Scientist: We have a nanobody against bacterial small ribosomal subunit protein bS6.

The target sequence is: MKTKTTKATKTVKISKEIKTAETKPVVGVAHQYELVVVYPSSENELGAEKLISEKCKKRSLKVVSVDKWGTKTMAYEIKKQSRGYYLKLVIEGAAEAVQLLEKDLQMDDTMLRFLLIRI

The starting binder is: EVQLLESGGGEVQPGGSLRLSCAASGFTLIIDAVHWYRQAPGKQREWVSTIFDGVFQLYASSVKGRFTISRDNAKNTLYLQMSSLRAEDTAVYYCAKSVWDKEGLRQPYYWGQGTLVTVKP

Here is the predicted structure of the unmutated complex.
């Protein structure tokens, strides 16, 4: 209850203008996100799910659900691959944690694509 | 140059149906993630639906079962079929496109001008 009061103006888009030395993290309201990831089709199905789940856990993001869409032919080649293994996740956490996850996904050399949508 | 042009908005009674169109140019719908968003008066813009990689459809829980996203590749046009409309669906509806780059899909970057849907209470 009290934490909601302190975040009232900063929760959802509580963009911080606290560019002055921030000494304590903002306790953000958790939001849900749809995350679709595409790995090379040669990846072990269980290995791909474990990889993305571990990335989420590292950033303190909760994996609410995983939907395995399977291997599909892509519209064009990515990293010399014409097929990819697709996973759709619903994840939950603070926007700051999701931004860190986004950077982790951008740096993952094995990932072909991802889509991240706040829902 | 990327352009997105929405049409098909209008007034409708509760329980009614409308189909929104988004004519796209400067890119091919099949390759990218293309979205519908909406913004009700006084509220933040919210995600409605996405067609991803040309074949995967995602929906916000508030519209699932009532709205259907689709595309026509020959016309390079995105659609949102809306049915069982409710007063809370009143909003300006926007078509939007994400930008693919070598580091992944980014948030929607290109936006249309919007088309107004009004569901009379």
């Amino acid at each position: 209850m009290k934490t909601k009061t302190t975040k009232a103006t900063k929760t959802v888009k509580i963009s911080k203008e606290i560019k002055t030395a921030e000494t304590k993290p903002v306790v953000g309201v958790a939001h849900q996100y749809e995350l679709v990831v595409v790995y090379p089709s040669s990846e072990n199905e269980l290995g791909a799910e474990k990889l993305i789940s571990e990335k989420c856990k590292k950033r303190s993001l909760k994996v609410v659900s995983v939907d395995k869409w399977g291997t599909k032919t892509m519209a064009y080649e990515i990293k010399k691959q014409s097929r990819g293994y697709y996973l759709k996740l619903v994840i939950e956490g603070a926007a700051e944690a999701v931004q860190l996850l986004e950077k982790d996904l951008q740096m993952d050399d094995t990932m072909l694509r991802f889509l991240l949508i706040r829902i | 140059e990327v352009q997105l042009l929405e049409s098909g908005g209008g007034e409708v009674q509760p329980g009614g149906s409308l189909r929104l169109s988004c004519a796209a140019s400067g890119f091919t719908l099949i390759i990218d993630a293309v979205h519908w968003y909406r913004q009700a008066p006084g509220k933040q813009r919210e995600w409605v639906s996405t067609i991803f990689d040309g074949v995967f459809q995602l929906y916000a829980s508030s519209v699932k079962g009532r709205f259907t996203i689709s595309r026509d590749n020959a016309k390079n046009t995105l659609y949102l079929q809306m049915s069982s409309l409710r007063a809370e669906d009143t909003a300006v509806y926007y078509c939007a496109k994400s930008v693919w780059d070598k580091e992944g899909l980014r948030q929607p970057y290109y936006w249309g001008q919007g088309t107004l849907v009004t569901v009379k209470p």

How does it sit?

Colleague: All structures and outcomes here are computed, not measured. Numbering runs sequentially along each chain, without an antibody scheme. In the binder's CDR2, Phe52 rests on target Val36, Tyr86 and Leu115, while Asp53 hydrogen-bonds to target Tyr86 and forms a salt bridge with Arg113. CDR1 reaches target Tyr76, CDR3 lies against target Gln106 and the strand from Arg113 to Leu115, and framework Trp47 covers target Ile117.

Scientist: Quick sanity check on Phe56→Met + Trp100→Tyr: gain, loss, or wash?

Colleague: A predicted gain, making this the current lead. In CDR2, Met56 keeps target Trp69 and Tyr86, trading Lys72 for Val36 and Lys88. In CDR3, Tyr100 keeps target Arg113 and adds Phe114. Binder Asp32 also gains a salt bridge to that arginine. Flexible methionine may fit the sheet better, but this mutant cannot separate the mutations.

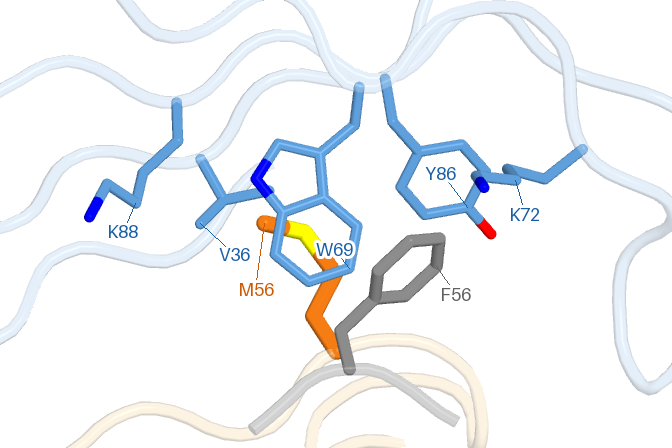
Phe56→Met, with the old side chain gray, the new one orange, and target Val36, Trp69, Lys72, Tyr86 and Lys88 blue. Dashes in these pictures mark polar contacts in a single prediction; the text follows the consensus of the predictions, so the two can differ.

Scientist: Is the binder improved by Ile31→Gly?

Colleague: It appears so in the prediction, and the mutation is kept. Ile31 in CDR1 leans on target Tyr76, whereas glycine only grazes Ala75 and Tyr76. Less contact doesn't explain a gain, though extra backbone freedom might help the loop settle.

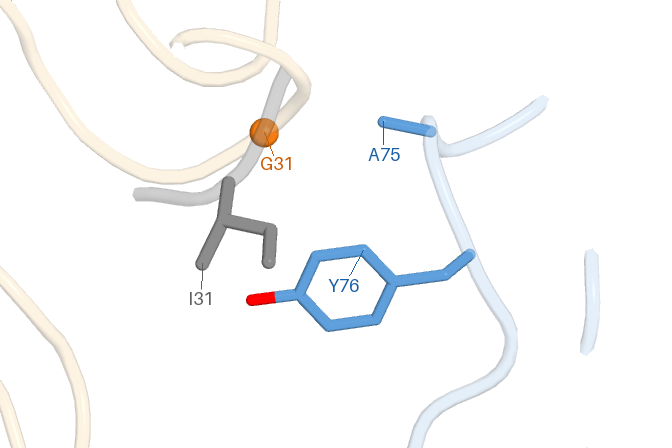
Ile31→Gly beside target Ala75 and Tyr76.

Scientist: Tag the Tyr100→Trp mutant: better, worse, or tie?

Colleague: A computed tie, so Tyr100 stays. Either ring lies against target Arg113, suggesting both suit its flat charged group. That hints that Met56 supplies the earlier paired gain.

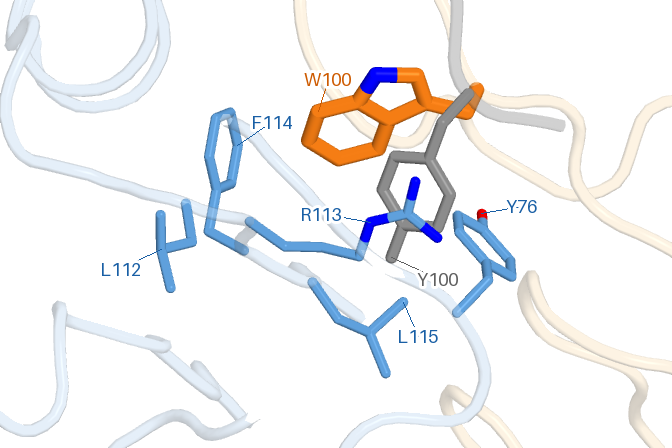
Tyr100→Trp near target Arg113, Phe114 and Leu115.

Scientist: Gain, loss, or wash for Asp53→Tyr + Val55→Ala?

Colleague: A large predicted loss. Tyr53 reaches the target loop from Met74 to Tyr76 and hydrogen-bonds to its backbone, but gives up the salt bridge to target Arg113. Ala55 loses valine's contacts with target Lys72 and Tyr86. Either sacrifice could outweigh the new contacts.

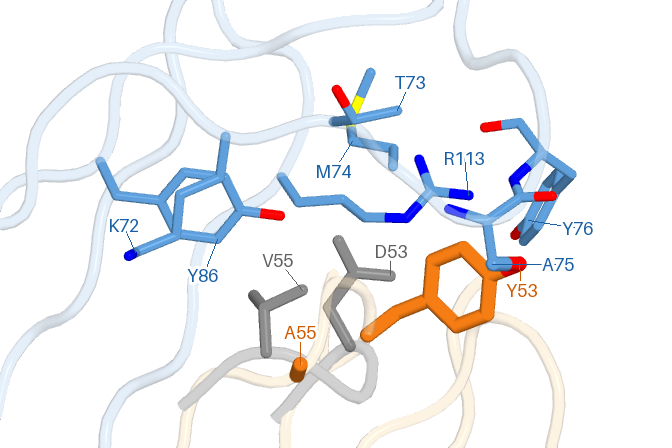
Asp53→Tyr + Val55→Ala with target Lys72 through Tyr76, Tyr86 and Arg113.

Scientist: Does Gln57→Val improve the binder?

Colleague: It appears not; predicted binding worsens. Both side chains at this CDR2 position merely brush target Trp69, so the contacts offer no explanation.

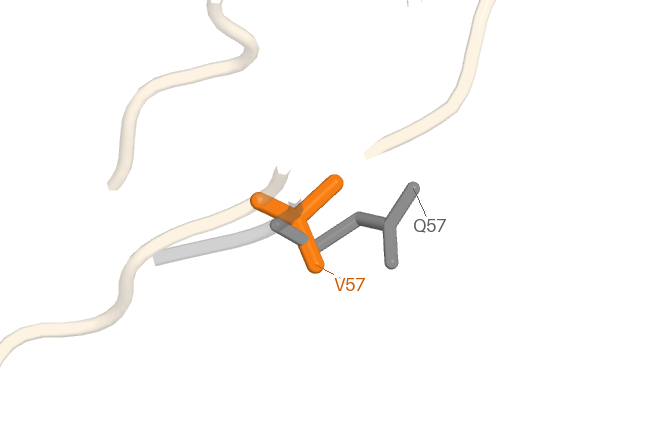
Gln57→Val, with no target residue near enough to draw.

Scientist: Better, worse, or tie for Asp53→Arg + Tyr100→Glu?

Colleague: Far worse in the prediction, with no reliable placement of the binder. In the current lead, both positions meet target Arg113. Arginine at 53 would put like charges together, and glutamate at 100 removes an aromatic surface; either may contribute.

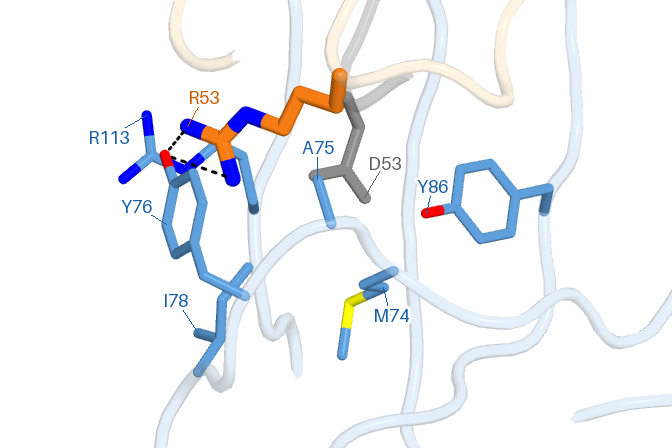
Asp53→Arg near target Tyr76, Tyr86 and Arg113.

Scientist: Quick check on Leu105→Phe + Pro108→Glu: gain, loss, or wash?

Colleague: A computed gain, and both CDR3 mutations join the current lead. Binder Leu105 lies along target Phe114, Leu115 and Leu116; phenylalanine keeps Phe114 and reaches the helix at Gln106. Position 108 makes no lasting target contact either way. The ring may span helix and strand better, though an indirect effect of Glu108 remains possible.

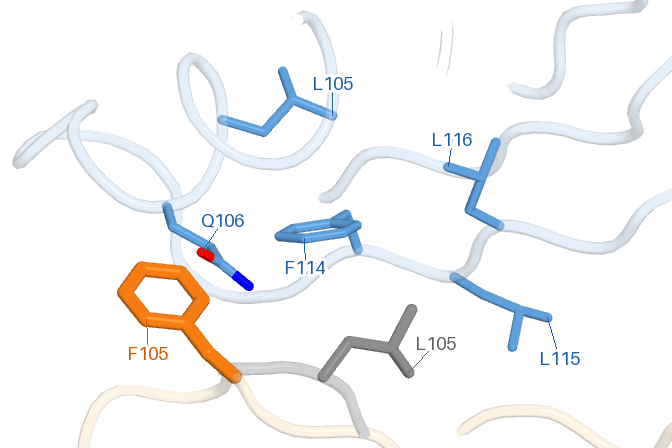
Binder Leu105→Phe with target Gln106, Phe114, Leu115 and Leu116.

Scientist: Is the binder improved by Phe52→Trp + Gln57→Val?

Colleague: It appears not; modelled binding worsens. Trp52 exchanges target Tyr86 for Phe114, the binder shifts, and its Asp32 loses polar links to target Tyr76 and Arg113. Val57 has no stable contact. Since Gln57→Val is already unfavorable alone, the larger ring isn't necessarily to blame.

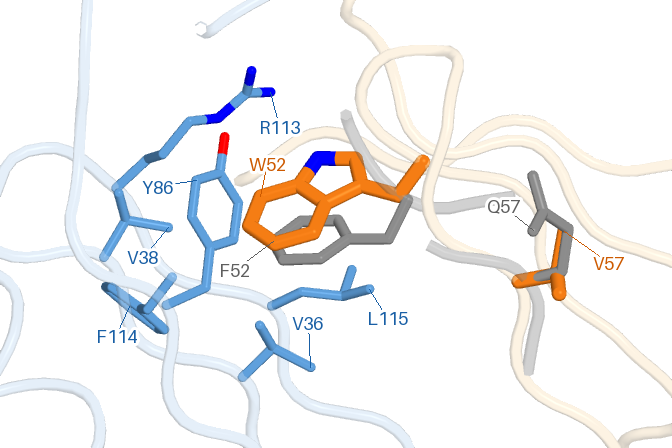
Phe52→Trp + Gln57→Val near target Val36, Tyr86 and Phe114, with the old binder overlaid on the new pose.

Scientist: How would you tag His35→Tyr + Asp53→Arg?

Colleague: Far worse by prediction, and no dependable pose emerges. His35 in CDR1 only skims target Leu115 and Ile117, while Asp53 engages target Tyr86 and Arg113. Charge repulsion is again plausible, but crowding by Tyr35 cannot be excluded.

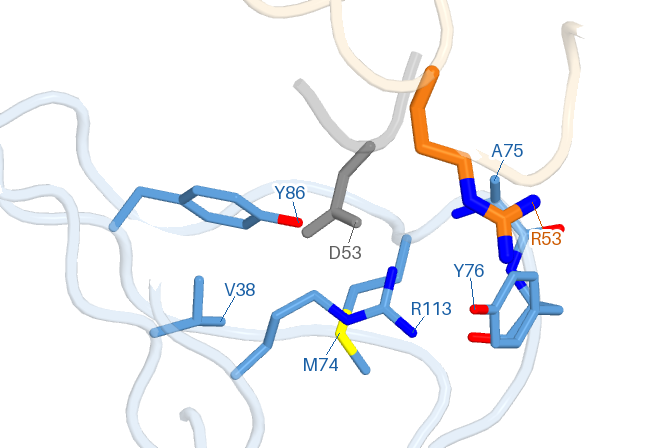
Asp53→Arg near target Tyr76, Tyr86 and Arg113, with the mutant overlaid on the earlier pose.

Scientist: Phe52→Arg + Leu58→Val: gain, loss, or wash?

Colleague: A large computed loss, with the binder's placement uncertain. Phe52 occupies a largely nonpolar patch including target Val36, Val38 and Leu115, and Leu58 touches target Lys88. Burying a charge in that patch is probably costly, although shortening residue 58 may matter too.

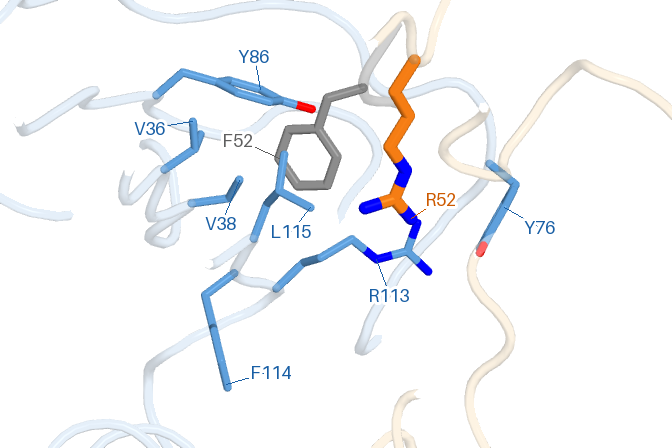
Phe52→Arg near target Val36, Val38 and Leu115, with the mutant overlaid on the earlier pose.

Scientist: Does Phe52→His + Met56→Ile improve things?

Colleague: It appears not; predicted binding is far worse. His52 retains target Arg113 and Leu115 but loses Val36, Val38 and Tyr86. Ile56 swaps target Trp69 for Leu115. The binder moves, and its Asp32 loses its hydrogen bond and salt bridge. A smaller polar ring and a branched neighbor may together fit this surface poorly.

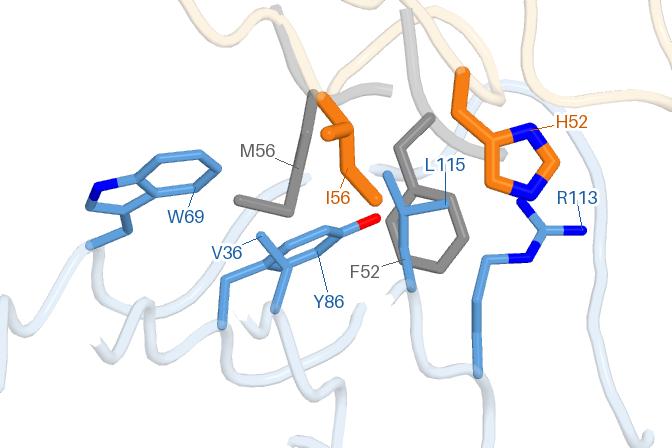
Phe52→His + Met56→Ile near target Val36, Trp69, Tyr86 and Leu115, with the old binder overlaid on the new pose.

Scientist: Tag Gly31→Asp: better, worse, or tie?

Colleague: Worse, as modelled. Where glycine makes only glancing contact, Asp31 forms backbone hydrogen bonds to target Tyr76 and Arg113. However, the pose changes and binder Asp32 loses its polar links to those same residues. With isoleucine also behind glycine, this position seems to prefer having no side chain.

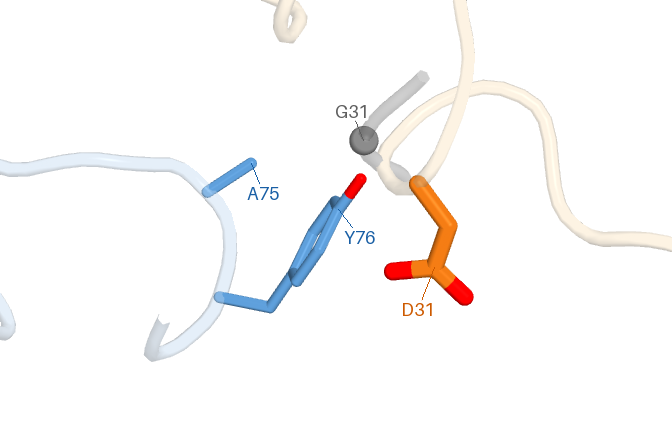
Gly31→Asp beside target Ala75 and Tyr76.

Scientist: Gain, loss, or wash with Met56→Phe + Phe105→Pro?

Colleague: A predicted wash, so the current lead stands. Phe56 trades target Val36 for Lys72. Pro105 keeps target Gln106 and Phe114 and adds Met111 and Arg113, while binder Asp32 loses its salt bridge. Both nonpolar replacements may be tolerated, or their effects may cancel.

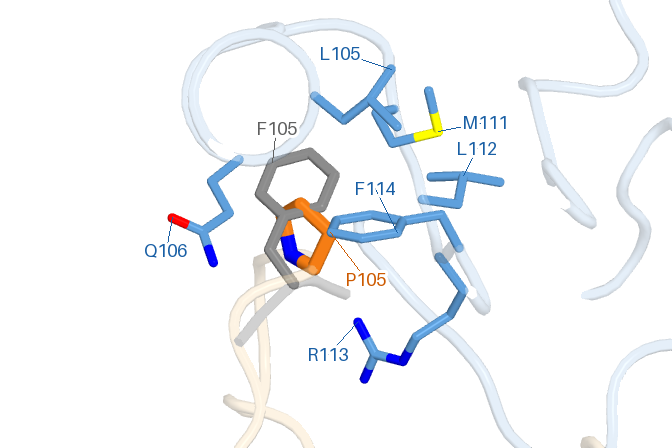
Phe105→Pro near target Gln106, Met111, Arg113 and Phe114, with the old binder overlaid on the new pose.

Scientist: Is the binder improved by Tyr109→Trp?

Colleague: It appears so computationally, and this becomes the current lead. Neither CDR3 ring holds a steady contact with the target. Binder Asp53 gains a hydrogen bond to the backbone of target Ala75, so the benefit may be indirect, but the contacts don't show how it arises.

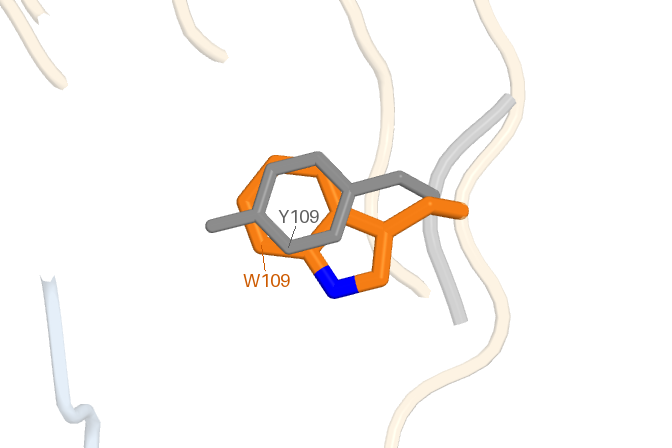
Tyr109→Trp, with the old binder overlaid on the new pose and no target residue near enough to draw.

Scientist: Which tag fits Phe52→Met + Asp53→Phe?

Colleague: Far worse, by prediction. Met52 keeps only target Val36 and Leu115. Phe53 settles against target Val38, Tyr86 and Arg113, but lacks aspartate's hydrogen bonds. The binder shifts and loses CDR3 contacts too, suggesting that nonpolar bulk cannot replace the pairing of a ring and an acid.

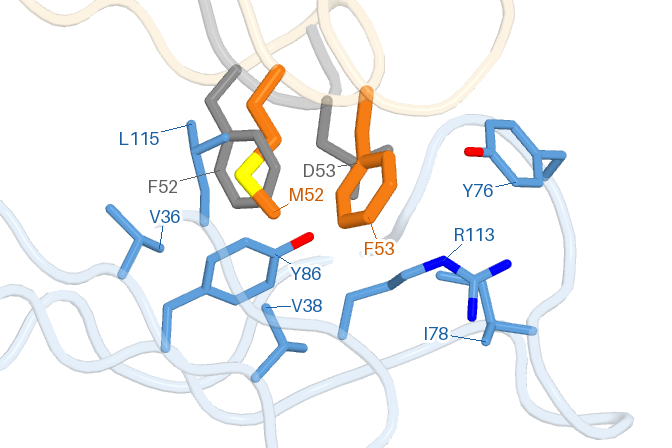
Phe52→Met + Asp53→Phe with target Val36, Val38, Tyr86, Arg113 and Leu115.

Scientist: Sanity check on Gly104→Leu: gain, loss, or wash?

Colleague: A large predicted loss. Gly104 in CDR3 makes a backbone hydrogen bond to target Arg113, whereas leucine finds no lasting contact. Binder Tyr100 also lets go of target Arg113 and Phe114. Glycine probably permits a loop shape that a side chain disrupts.

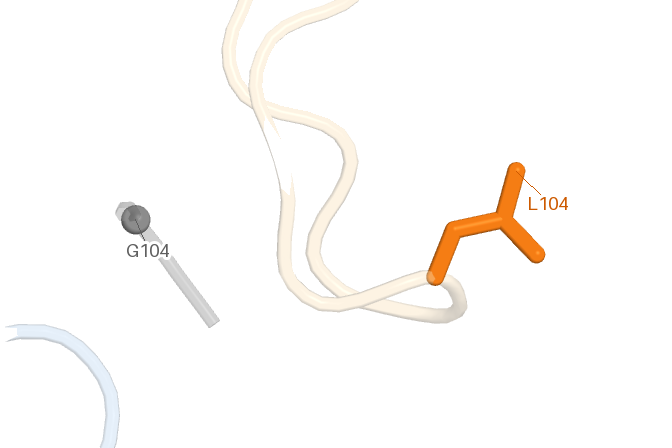
Gly104→Leu, with the old binder overlaid on the new pose and no target residue near enough to draw.

Scientist: Does Gly104→Trp improve the binder?

Colleague: It appears not; computed binding is far worse. The backbone bond to target Arg113 disappears, the pose moves, and binder Tyr100 again loses its hold. The big ring makes no stable contact in return, consistent with a need for glycine's small size or flexibility.

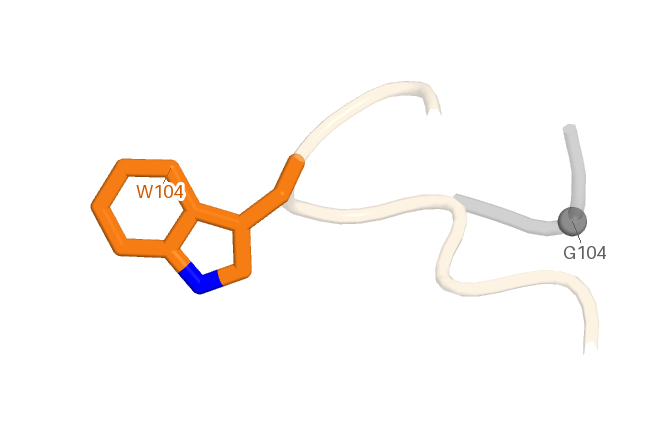
Gly104→Trp, with the old binder overlaid on the new pose and no target residue within drawing range.

Scientist: Better, worse, or tie for Met56→Leu + Gly104→Ala?

Colleague: Far worse, as modelled. Leu56 keeps target Val36 and Trp69 but loses Tyr86, and Ala104 loses the bond to target Arg113. Even a methyl group may be too much at 104, though Leu56 could share responsibility.

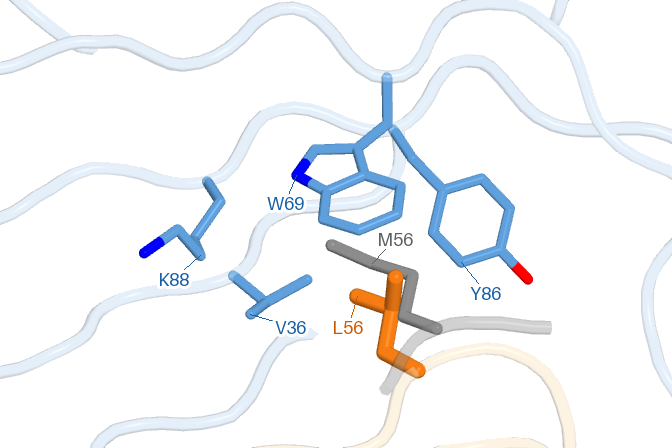
Met56→Leu with target Val36, Trp69, Tyr86 and Lys88.

Scientist: Tyr100→Phe + Phe105→His: gain, loss, or wash?

Colleague: A predicted loss. Phe100 still meets target Arg113 but, lacking the hydroxyl, drops the hydrogen bond to the Phe114 backbone. His105 bonds to the backbones of target Gln106 and Met111 while surrendering packing against Met111, Arg113 and Phe114. Binder Gly104 loses its bond too. The new polar contacts apparently don't compensate, though neither mutation is isolated.

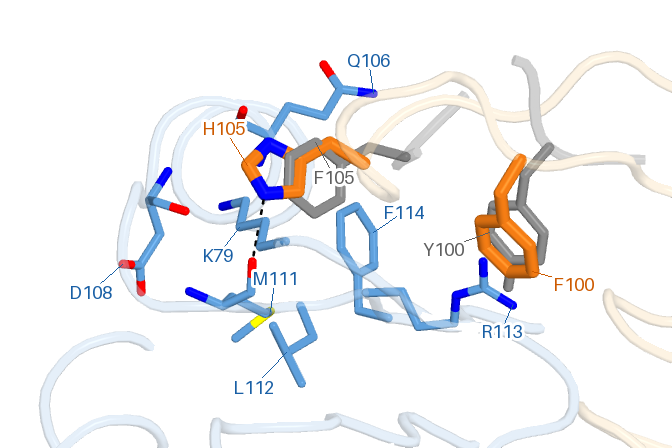
Tyr100→Phe + Phe105→His with target Gln106, Met111, Arg113 and Phe114.

Scientist: Which design ranks highest overall?

Colleague: The one carrying Ile31→Gly + Phe56→Met + Trp100→Tyr + Leu105→Phe + Pro108→Glu + Tyr109→Trp. Its predicted binding is far better than the start's, and its interface is modelled with confidence.

Its sequence is: EVQLLESGGGEVQPGGSLRLSCAASGFTLIGDAVHWYRQAPGKQREWVSTIFDGVMQLYASSVKGRFTISRDNAKNTLYLQMSSLRAEDTAVYYCAKSVYDKEGFRQEWYWGQGTLVTVKP

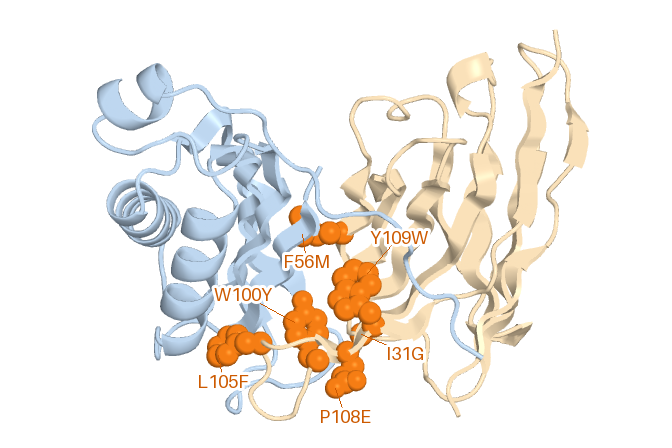
The whole final complex, with the target pale blue, the binder pale orange, and side chains that differ from the start as orange spheres.

Scientist: So what does this target want from a binder?

Colleague: The predictions favor nonpolar cover for its sheet, edged with polar contacts. In CDR2, that means Phe52 over target Val36, Val38 and Leu115, supported by Val55, Met56 and Leu58, with framework Trp47 on target Ile117. Small acidic residues suit the edge: binder Asp32 pairs with target Arg113 and Tyr76, and Asp53 hydrogen-bonds to target Ala75 and Tyr86.

In CDR3, they favor tyrosine or tryptophan at 100 against target Arg113, glycine at 104, and a nonpolar ring at 105 between target Gln106 and Phe114. Binder Gly31, Gln57 and Trp109 are also preferred, despite little or no direct contact.

They argue most clearly against bulky side chains at 104. Every mutant replacing Phe52 or Asp53 also falls behind, though always alongside another mutation, and arginine at either position looks especially risky. New contacts are a poor guide when they come at the cost of those already made around target Tyr86 and Arg113.